The target was the HPr family phosphocarrier protein of Alicyclobacillus fastidiosus.

Target sequence: MFRKKVTVHETSLTHQEASQIVREAHRFSSDIYIEKGNKTASAKSVLGLIALMISPGETVTVAASGTDAGLAVQSISTLLEK

Starting binder, the first reference: SLEAAYLGRKKDFAKDVQKLEKIYGVSGFKAQFEKELKAAYLEIAKNGGDFDQLFDAAMARFDRLVPEIKEAAANQ

The two are predicted to dock like this:
């Protein structure tokens, strides 16, 4: 399992921003999760990501497991940090 | 493969449709989504399309269903 803490750089995750993350996550076969405090959501779920209510400047953890998990964590982390 | 991309999009988006069905107390939209996505997948595969076209087709159908689910719930 790969895990990386990420400081979210941009605005709150709107539907459009969540859709971009979901698109990228769907390119990987790994299970990918975003953790905020005690809440966790699949990076492949639009509703799940929106429900996390991530604000700019918050720190979240991107976690993944599977054959491409390292690439998945890096790719999703990059999207959240820009 | 494109088939794997289709199956993955079907699985993950259908879960979100099902969550909406539970929230709004309606049914039938998961099946509608799956039928429409299968038709889109077959057309995309026939025309040599790629993952991005399939993802866009899935997202567009999901986005269209959200207001339909809300409207169906309001009419109950």
């Amino acid at each position: 399992m790969f895990r990386k803490k990420v400081t979210v750089h941009e605005t709150s995750l709107t539907h459009q921003e969540a859709s971009q993350i979901v698109r990228e996550a769907h390119r990987f076969s790994s299970d990918i999760y975003i953790e905020k405090g005690n809440k966790t959501a699949s990076a492949k779920s639009v509703l799940g990501l929106i429900a996390l209510m991530i604000s700019p400047g918050e720190t979240v953890t991107v976690a993944a497991s599977g054959t491409d998990a390292g690439l998945a964590v890096q790719s999703i982390s990059t999207l959240l940090e820009k | 493969s494109l088939e794997a991309a289709y199956l993955g999009r079907k699985k993950d988006f259908a879960k979100d449709v099902q969550k909406l069905e539970k929230i709004y107390g309606v049914s039938g939209f998961k099946a509608q989504f799956e039928k429409e996505l299968k038709a889109a997948y077959l057309e995309i595969a026939k025309n040599g399309g790629d993952f991005d076209q399939l993802f866009d087709a899935a997202m567009a159908r999901f986005d269209r269903l959200v207001p339909e689910i809300k409207e169906a719930a309001a009419n109950q």

All structures and binding effects here, however plausible, were computed rather than measured.

Mutant 1 carried p.Met59Leu in binder helix 3, where methionine rested against target Ser19 and Val46. The binder bearing it was predicted to perform like the reference. Leucine only grazed target His15 and Ser19, so the lost packing apparently cost little. The mutation was not kept.

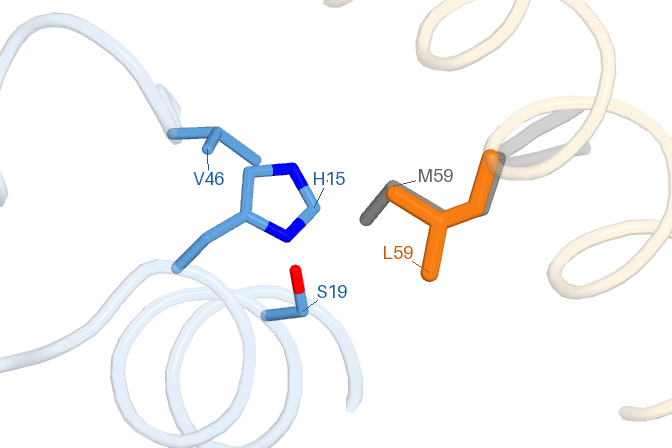
p.Met59Leu near target His15, Ser19 and Val46, with the old side chain gray, the new one orange and target residues blue. These views use one predicted model apiece and draw its polar contacts as dashes; only those that persist from model to model count as bonds in the text.

Mutant 2 was p.Asp16Glu/p.Phe51Gly/p.Asp63Asn. Asp16, in helix 1, hydrogen-bonded to target Ser45 and the backbone of Val46 and Leu47. In helix 3, Phe51 lay against target His26 and Arg27, and Asp63 hydrogen-bonded to target His15. The computed consequence for complex formation was a loss, with no reliable placement of the binder. A longer acid might have overshot the backbone, or glycine loosened the helix; the effects could not be separated.

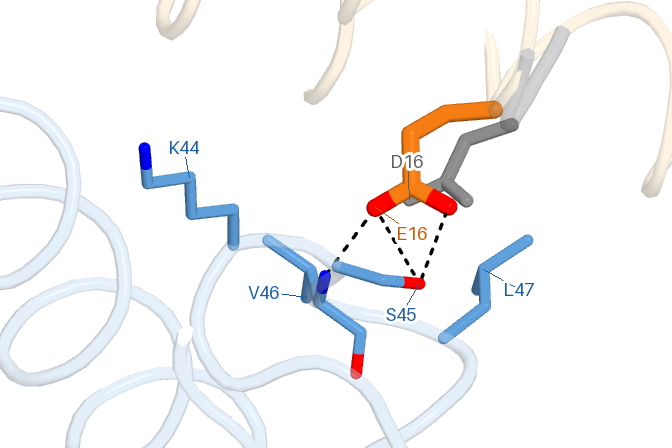
p.Asp16Glu with target Lys44, Ser45, Val46 and Leu47.

Mutant 3 combined p.Phe13Ile/p.Leu20Phe/p.Phe62Leu. Phe13, in helix 1, contacted target His26, while Leu20 and Phe62 met target Leu47 from helices 1 and 3. The predicted effect on binding was unfavorable, and the docking was uncertain. All three positions stayed hydrophobic, suggesting that shape mattered too.

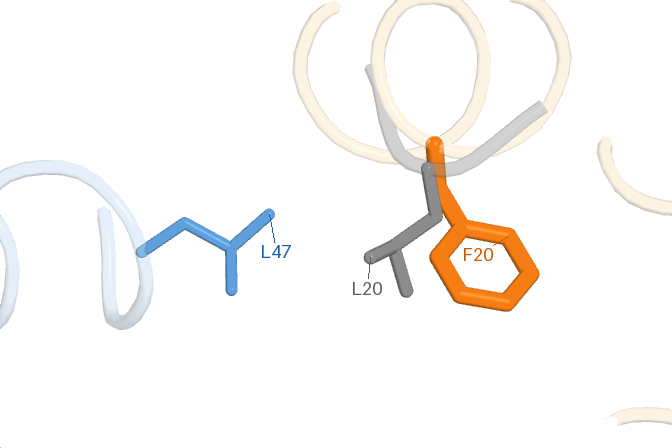
p.Leu20Phe near target Leu47, with the mutant superimposed on the reference pose.

Mutant 4, p.Asp16Ser, replaced only the aspartate that bonded to the target's Ser45–Leu47 stretch. It was expected to weaken binding, and no dependable complex emerged. A carboxylate suits the exposed backbone NH groups at the start of a helix, and the short, neutral serine probably could not do the same job.

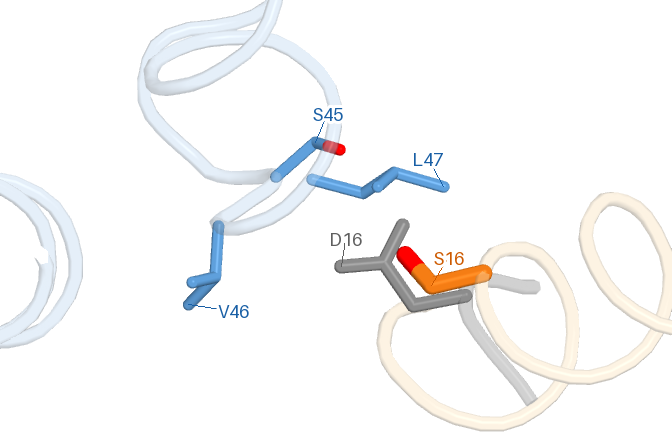
p.Asp16Ser with target Ser45, Val46 and Leu47.

Mutant 5 was p.Phe55Leu, in helix 3, where the ring sat against target Val22 and Arg23. Following this mutation, the binder was predicted to hold the target more tightly, and it became the reference. Leucine contacted target Arg23 and His26. Binder Lys19 gained packing with target Leu47, and Phe62 with target Val46. Meanwhile Asp12 lost target Lys44, Met59 lost target Val46, and Asp52 lost its salt bridge to target Arg23. The smaller side chain may have let the helices settle differently, though this mixed exchange did not clearly explain the gain.

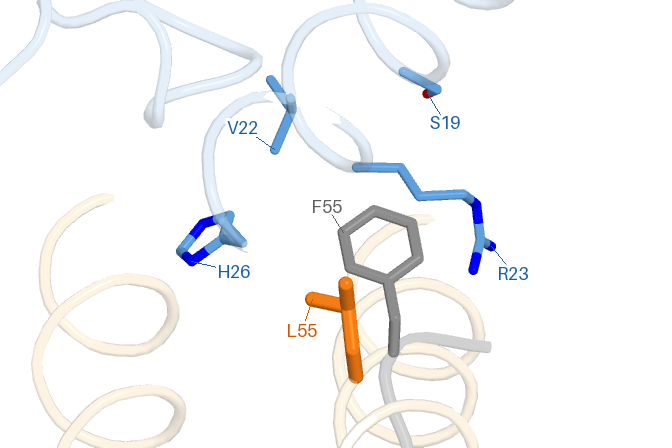
p.Phe55Leu among target Ser19, Val22, Arg23 and His26.

Mutant 6 carried p.Lys19Val/p.Leu20Tyr/p.Ile23Leu, all in helix 1. Binder Lys19 and Leu20 leaned on target Leu47, which binder Ile23 only brushed. The binder bearing these mutations was predicted to underperform the reference by far, and could not be placed with confidence. As in mutant 3, an aromatic ring at position 20 may have crowded Leu47, but it was never tested alone.

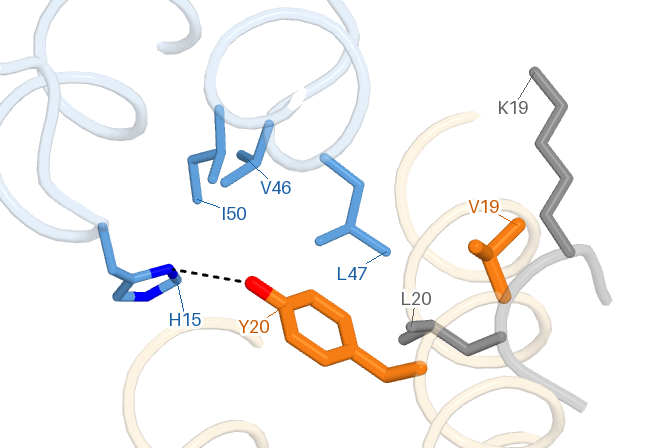
p.Leu20Tyr and p.Lys19Val with target His15, Val46, Leu47 and Ile50.

Mutant 7 was p.Arg9Tyr/p.Phe62Gln/p.Asp63Ser. Arg9, in helix 1, touched and hydrogen-bonded to target His26, Phe62 covered target Val46, and Asp63 bonded to target His15. The modelled consequence was a large loss, leaving the binding geometry unresolved. Polar glutamine against a hydrophobic valine was one plausible cause.

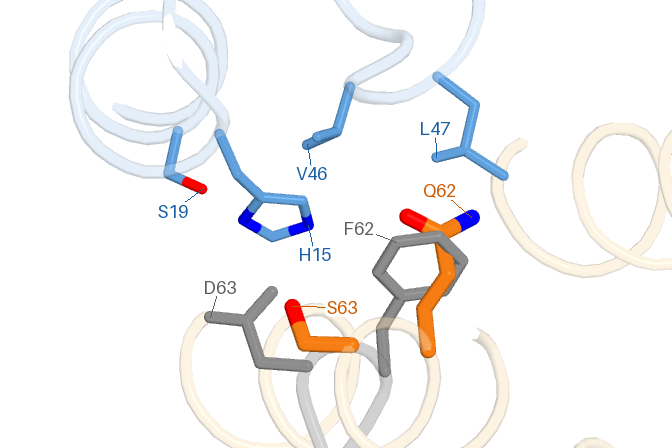
p.Phe62Gln and p.Asp63Ser with target His15, Ser19, Val46 and Leu47.

Mutant 8 combined p.Arg9Met/p.Asp16Ala/p.Met59Ser. Arg9 engaged target His26, Asp16 held the target's Ser45–Leu47 stretch, and Met59 now lay against target Ser19, Val22 and Arg23. The computed effect was strongly unfavorable, without a trustworthy pose. Alanine could form none of the aspartate's side-chain hydrogen bonds, which fitted mutant 4, though the other mutations may have contributed.

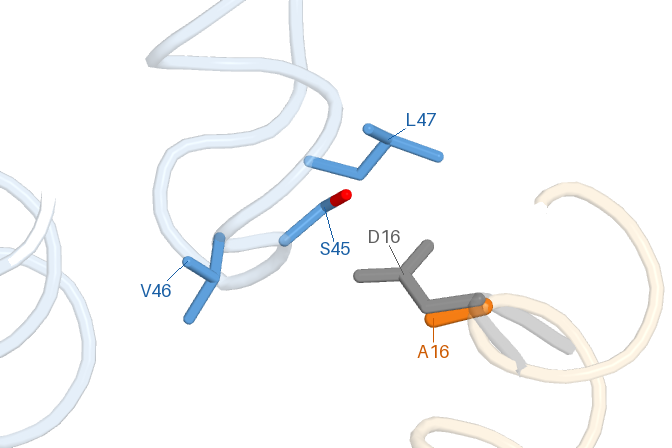
p.Asp16Ala with target Ser45, Val46 and Leu47, the mutant overlaid on the reference pose.

Mutant 9, p.Phe51Leu, replaced a ring that rested on target His26. It was expected to weaken binding, and its position on the target was uncertain. A flat aromatic face probably suited the histidine better than a branched aliphatic chain.

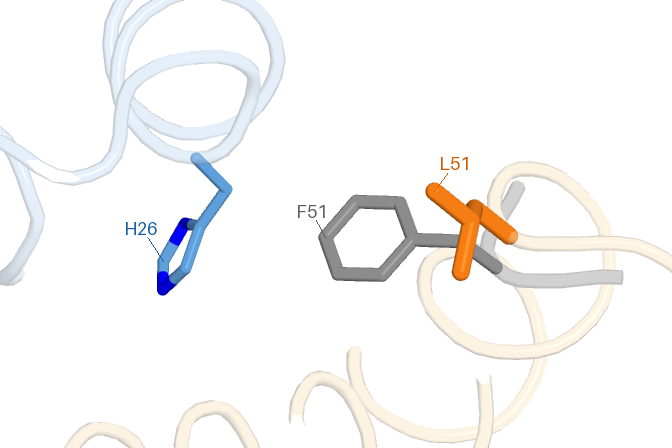
p.Phe51Leu beside target His26.

Mutant 10 was p.Phe51Tyr/p.Asp56Lys/p.Phe62Met, all in helix 3. Phe51 met target His26, Asp56 formed a salt bridge with target Arg23, and Phe62 met target Val46. Following these mutations, the binder was predicted to bind far less tightly, and no convincing complex formed. Lysine facing arginine would turn attraction into repulsion, a likely but unisolated cause.

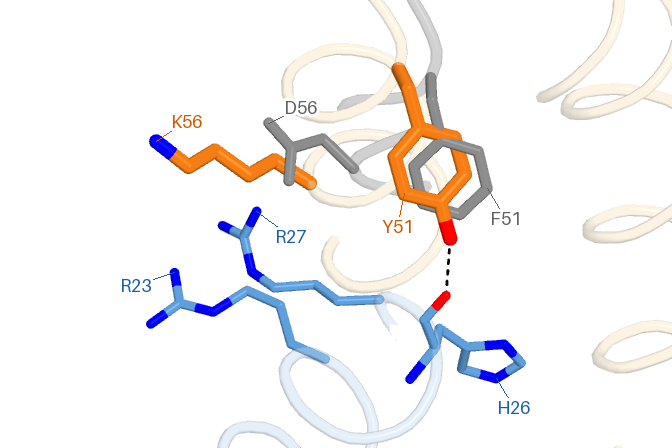
p.Phe51Tyr and p.Asp56Lys with target Arg23, His26 and Arg27.

Mutant 11 carried p.Arg9Met/p.Leu55Phe/p.Asp63Glu. Arg9 hydrogen-bonded to target His26, Leu55 contacted target Arg23 and His26, and Asp63 bonded to target His15. The binder bearing them was predicted to outperform the reference by a wide margin, and replaced it. Met9 packed against His26, the restored Phe55 met Val22 and Arg23, and Glu63 both bonded to and lay against His15. Binder Asp12 traded packing on His26 for a hydrogen bond and regained target Lys44. Asp52 recovered its salt bridge to Arg23, while Phe13 lost its packing on His26.

Removing the arginine may have freed His26 for Asp12, and glutamate offered extra reach, but no single mutation could be credited. Since leucine alone had improved on Phe55, the preference there may have depended on the other residues.

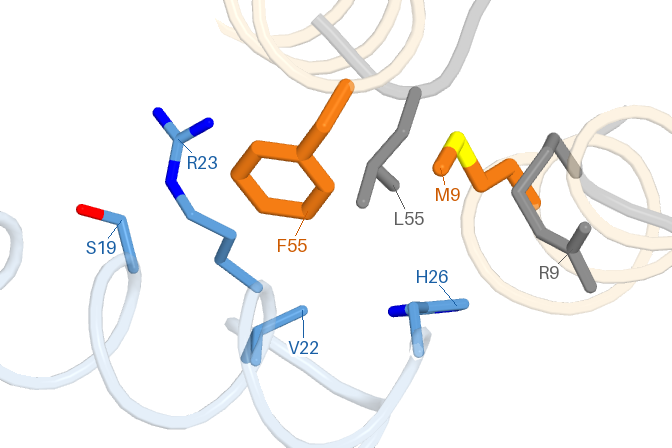
p.Leu55Phe and p.Arg9Met with target Ser19, Val22, Arg23 and His26.

Mutant 12 was p.Phe13Ile/p.Met59Ser/p.Phe62Val. Phe13 skimmed target Val22, His26 and Val46, Met59 contacted target Ser19 and Val46, and Phe62 covered target Val46 and Leu47. The predicted consequence was a large loss, with no reliable docking. Shrinking all three probably hollowed out the packing around Val46, and perhaps the binder's own core.

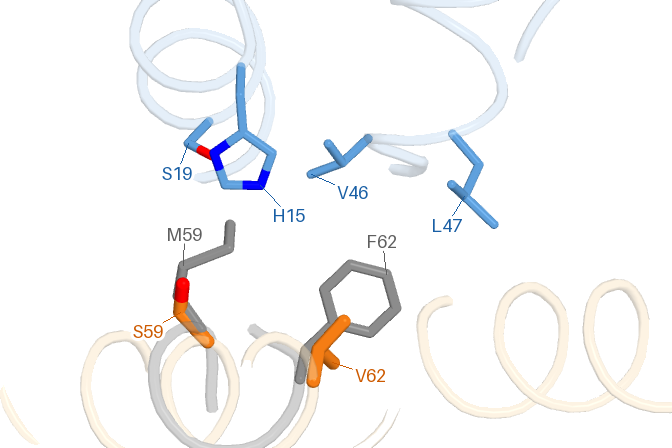
p.Met59Ser and p.Phe62Val with target His15, Ser19, Val46 and Leu47.

Mutant 13, p.Phe51Gln, replaced the ring now lying against target His26 and Arg27. Its computed effect on binding was unfavorable. Glutamine hydrogen-bonded to the His26 backbone, but that apparently did not repay the lost aromatic packing, in line with mutant 9.

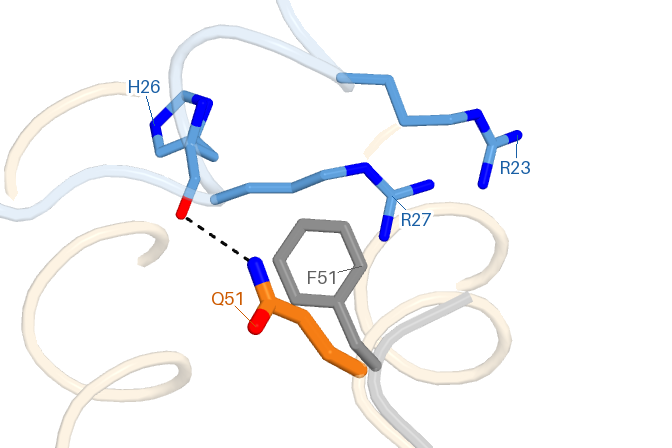
p.Phe51Gln with target Arg23, His26 and Arg27.

Mutant 14 combined p.Asp52Ala/p.Asp56Tyr/p.Phe62Leu in helix 3. Asp52 formed salt bridges with target Arg23 and Arg27, Asp56 paired with Arg23, and Phe62 covered target Val46 and Leu47. The combination was expected to weaken binding greatly. Ala52 and Tyr56 hardly reached Arg23, and Leu62 kept only Val46. Binder Asp16 lost its bond to the Leu47 backbone and Met59 lost target Ser19. New packing of Asp12 and Phe13 on target His26, and of Phe13 on Val22, did not compensate. Leaving both arginines without their acidic partners likely contributed.

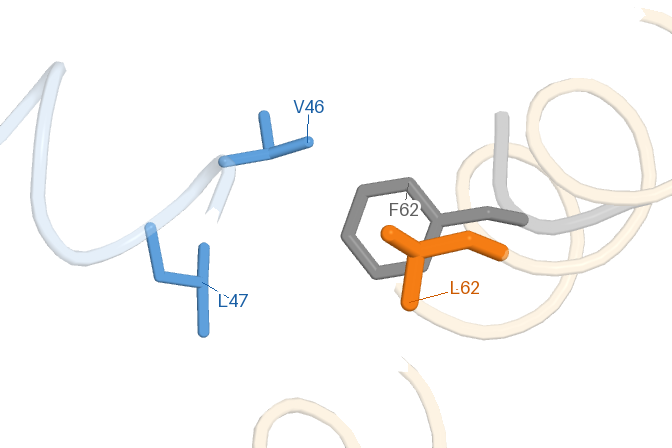
p.Phe62Leu with target Val46 and Leu47.

Mutant 15 was p.Glu63His, where glutamate touched and hydrogen-bonded to target His15. Following this mutation, the binder was predicted to bind about as tightly as the reference, which was retained. Histidine made no lasting target contact, suggesting that the His15 interaction was dispensable and did not by itself explain mutant 11.

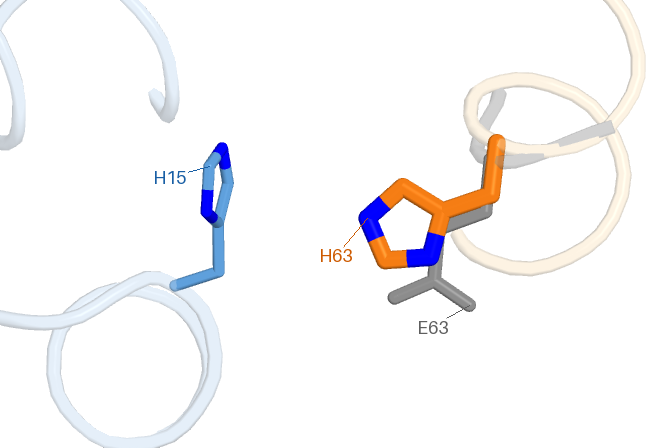
p.Glu63His near target His15.

Mutant 16 carried p.Phe55Ala, at the ring resting on target Val22 and Arg23. The binder bearing it was predicted to fall far short of the reference. Alanine kept only Arg23. Binder Phe13 and Met59 picked up Val22, and Asp12 packed on target His26, but Met59 lost target Val46 and Phe62 lost target Leu47. Alanine probably left a gap that either leucine or phenylalanine was large enough to fill.

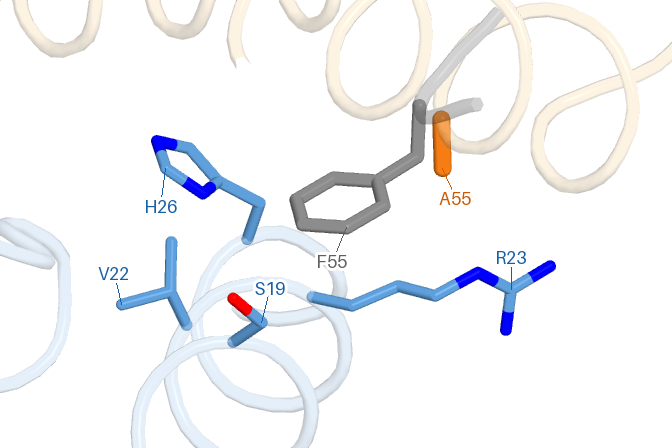
p.Phe55Ala among target Ser19, Val22, Arg23 and His26.

The best design was mutant 11, which differed from the start only by p.Arg9Met/p.Asp63Glu. It was predicted to bind far better than the start, through a confidently modelled interface.

Final binder: SLEAAYLGMKKDFAKDVQKLEKIYGVSGFKAQFEKELKAAYLEIAKNGGDFDQLFDAAMARFERLVPEIKEAAANQ

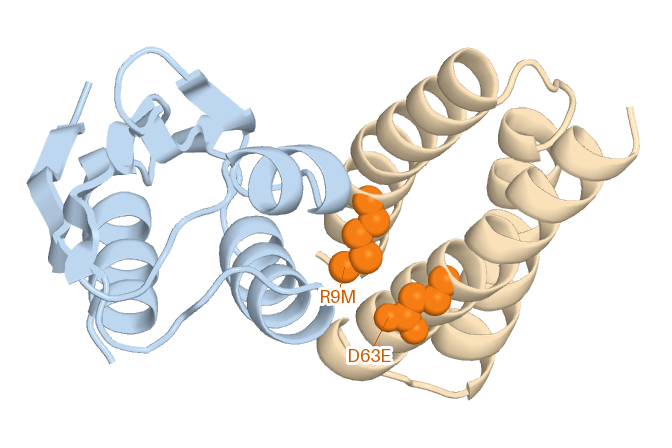
The final complex, with the target pale blue, the binder pale orange and side chains differing from the start as orange spheres.

Overall, the predictions favored aspartate at binder position 16 for the target's Ser45–Leu47 stretch, phenylalanine at 51 against target His26 and Arg27, and a sizeable hydrophobic residue at 55 against target Arg23. Single mutations supported each of these. Evidence from combined mutations, less direct, favored acids at 52 and 56 for target Arg23 and Arg27, Leu20 and Phe62 around target Val46 and Leu47, and Met9 with Asp12 at target His26. Position 59 accepted methionine or leucine, and 63 glutamate or histidine. The predictions argued against replacing Asp16, trading the Phe51 ring for an aliphatic or polar chain, or shrinking position 55 to alanine. More tentatively, they disfavored aromatics at 20, serine at 59, smaller or polar residues at 62, and positive charge facing the target's arginines.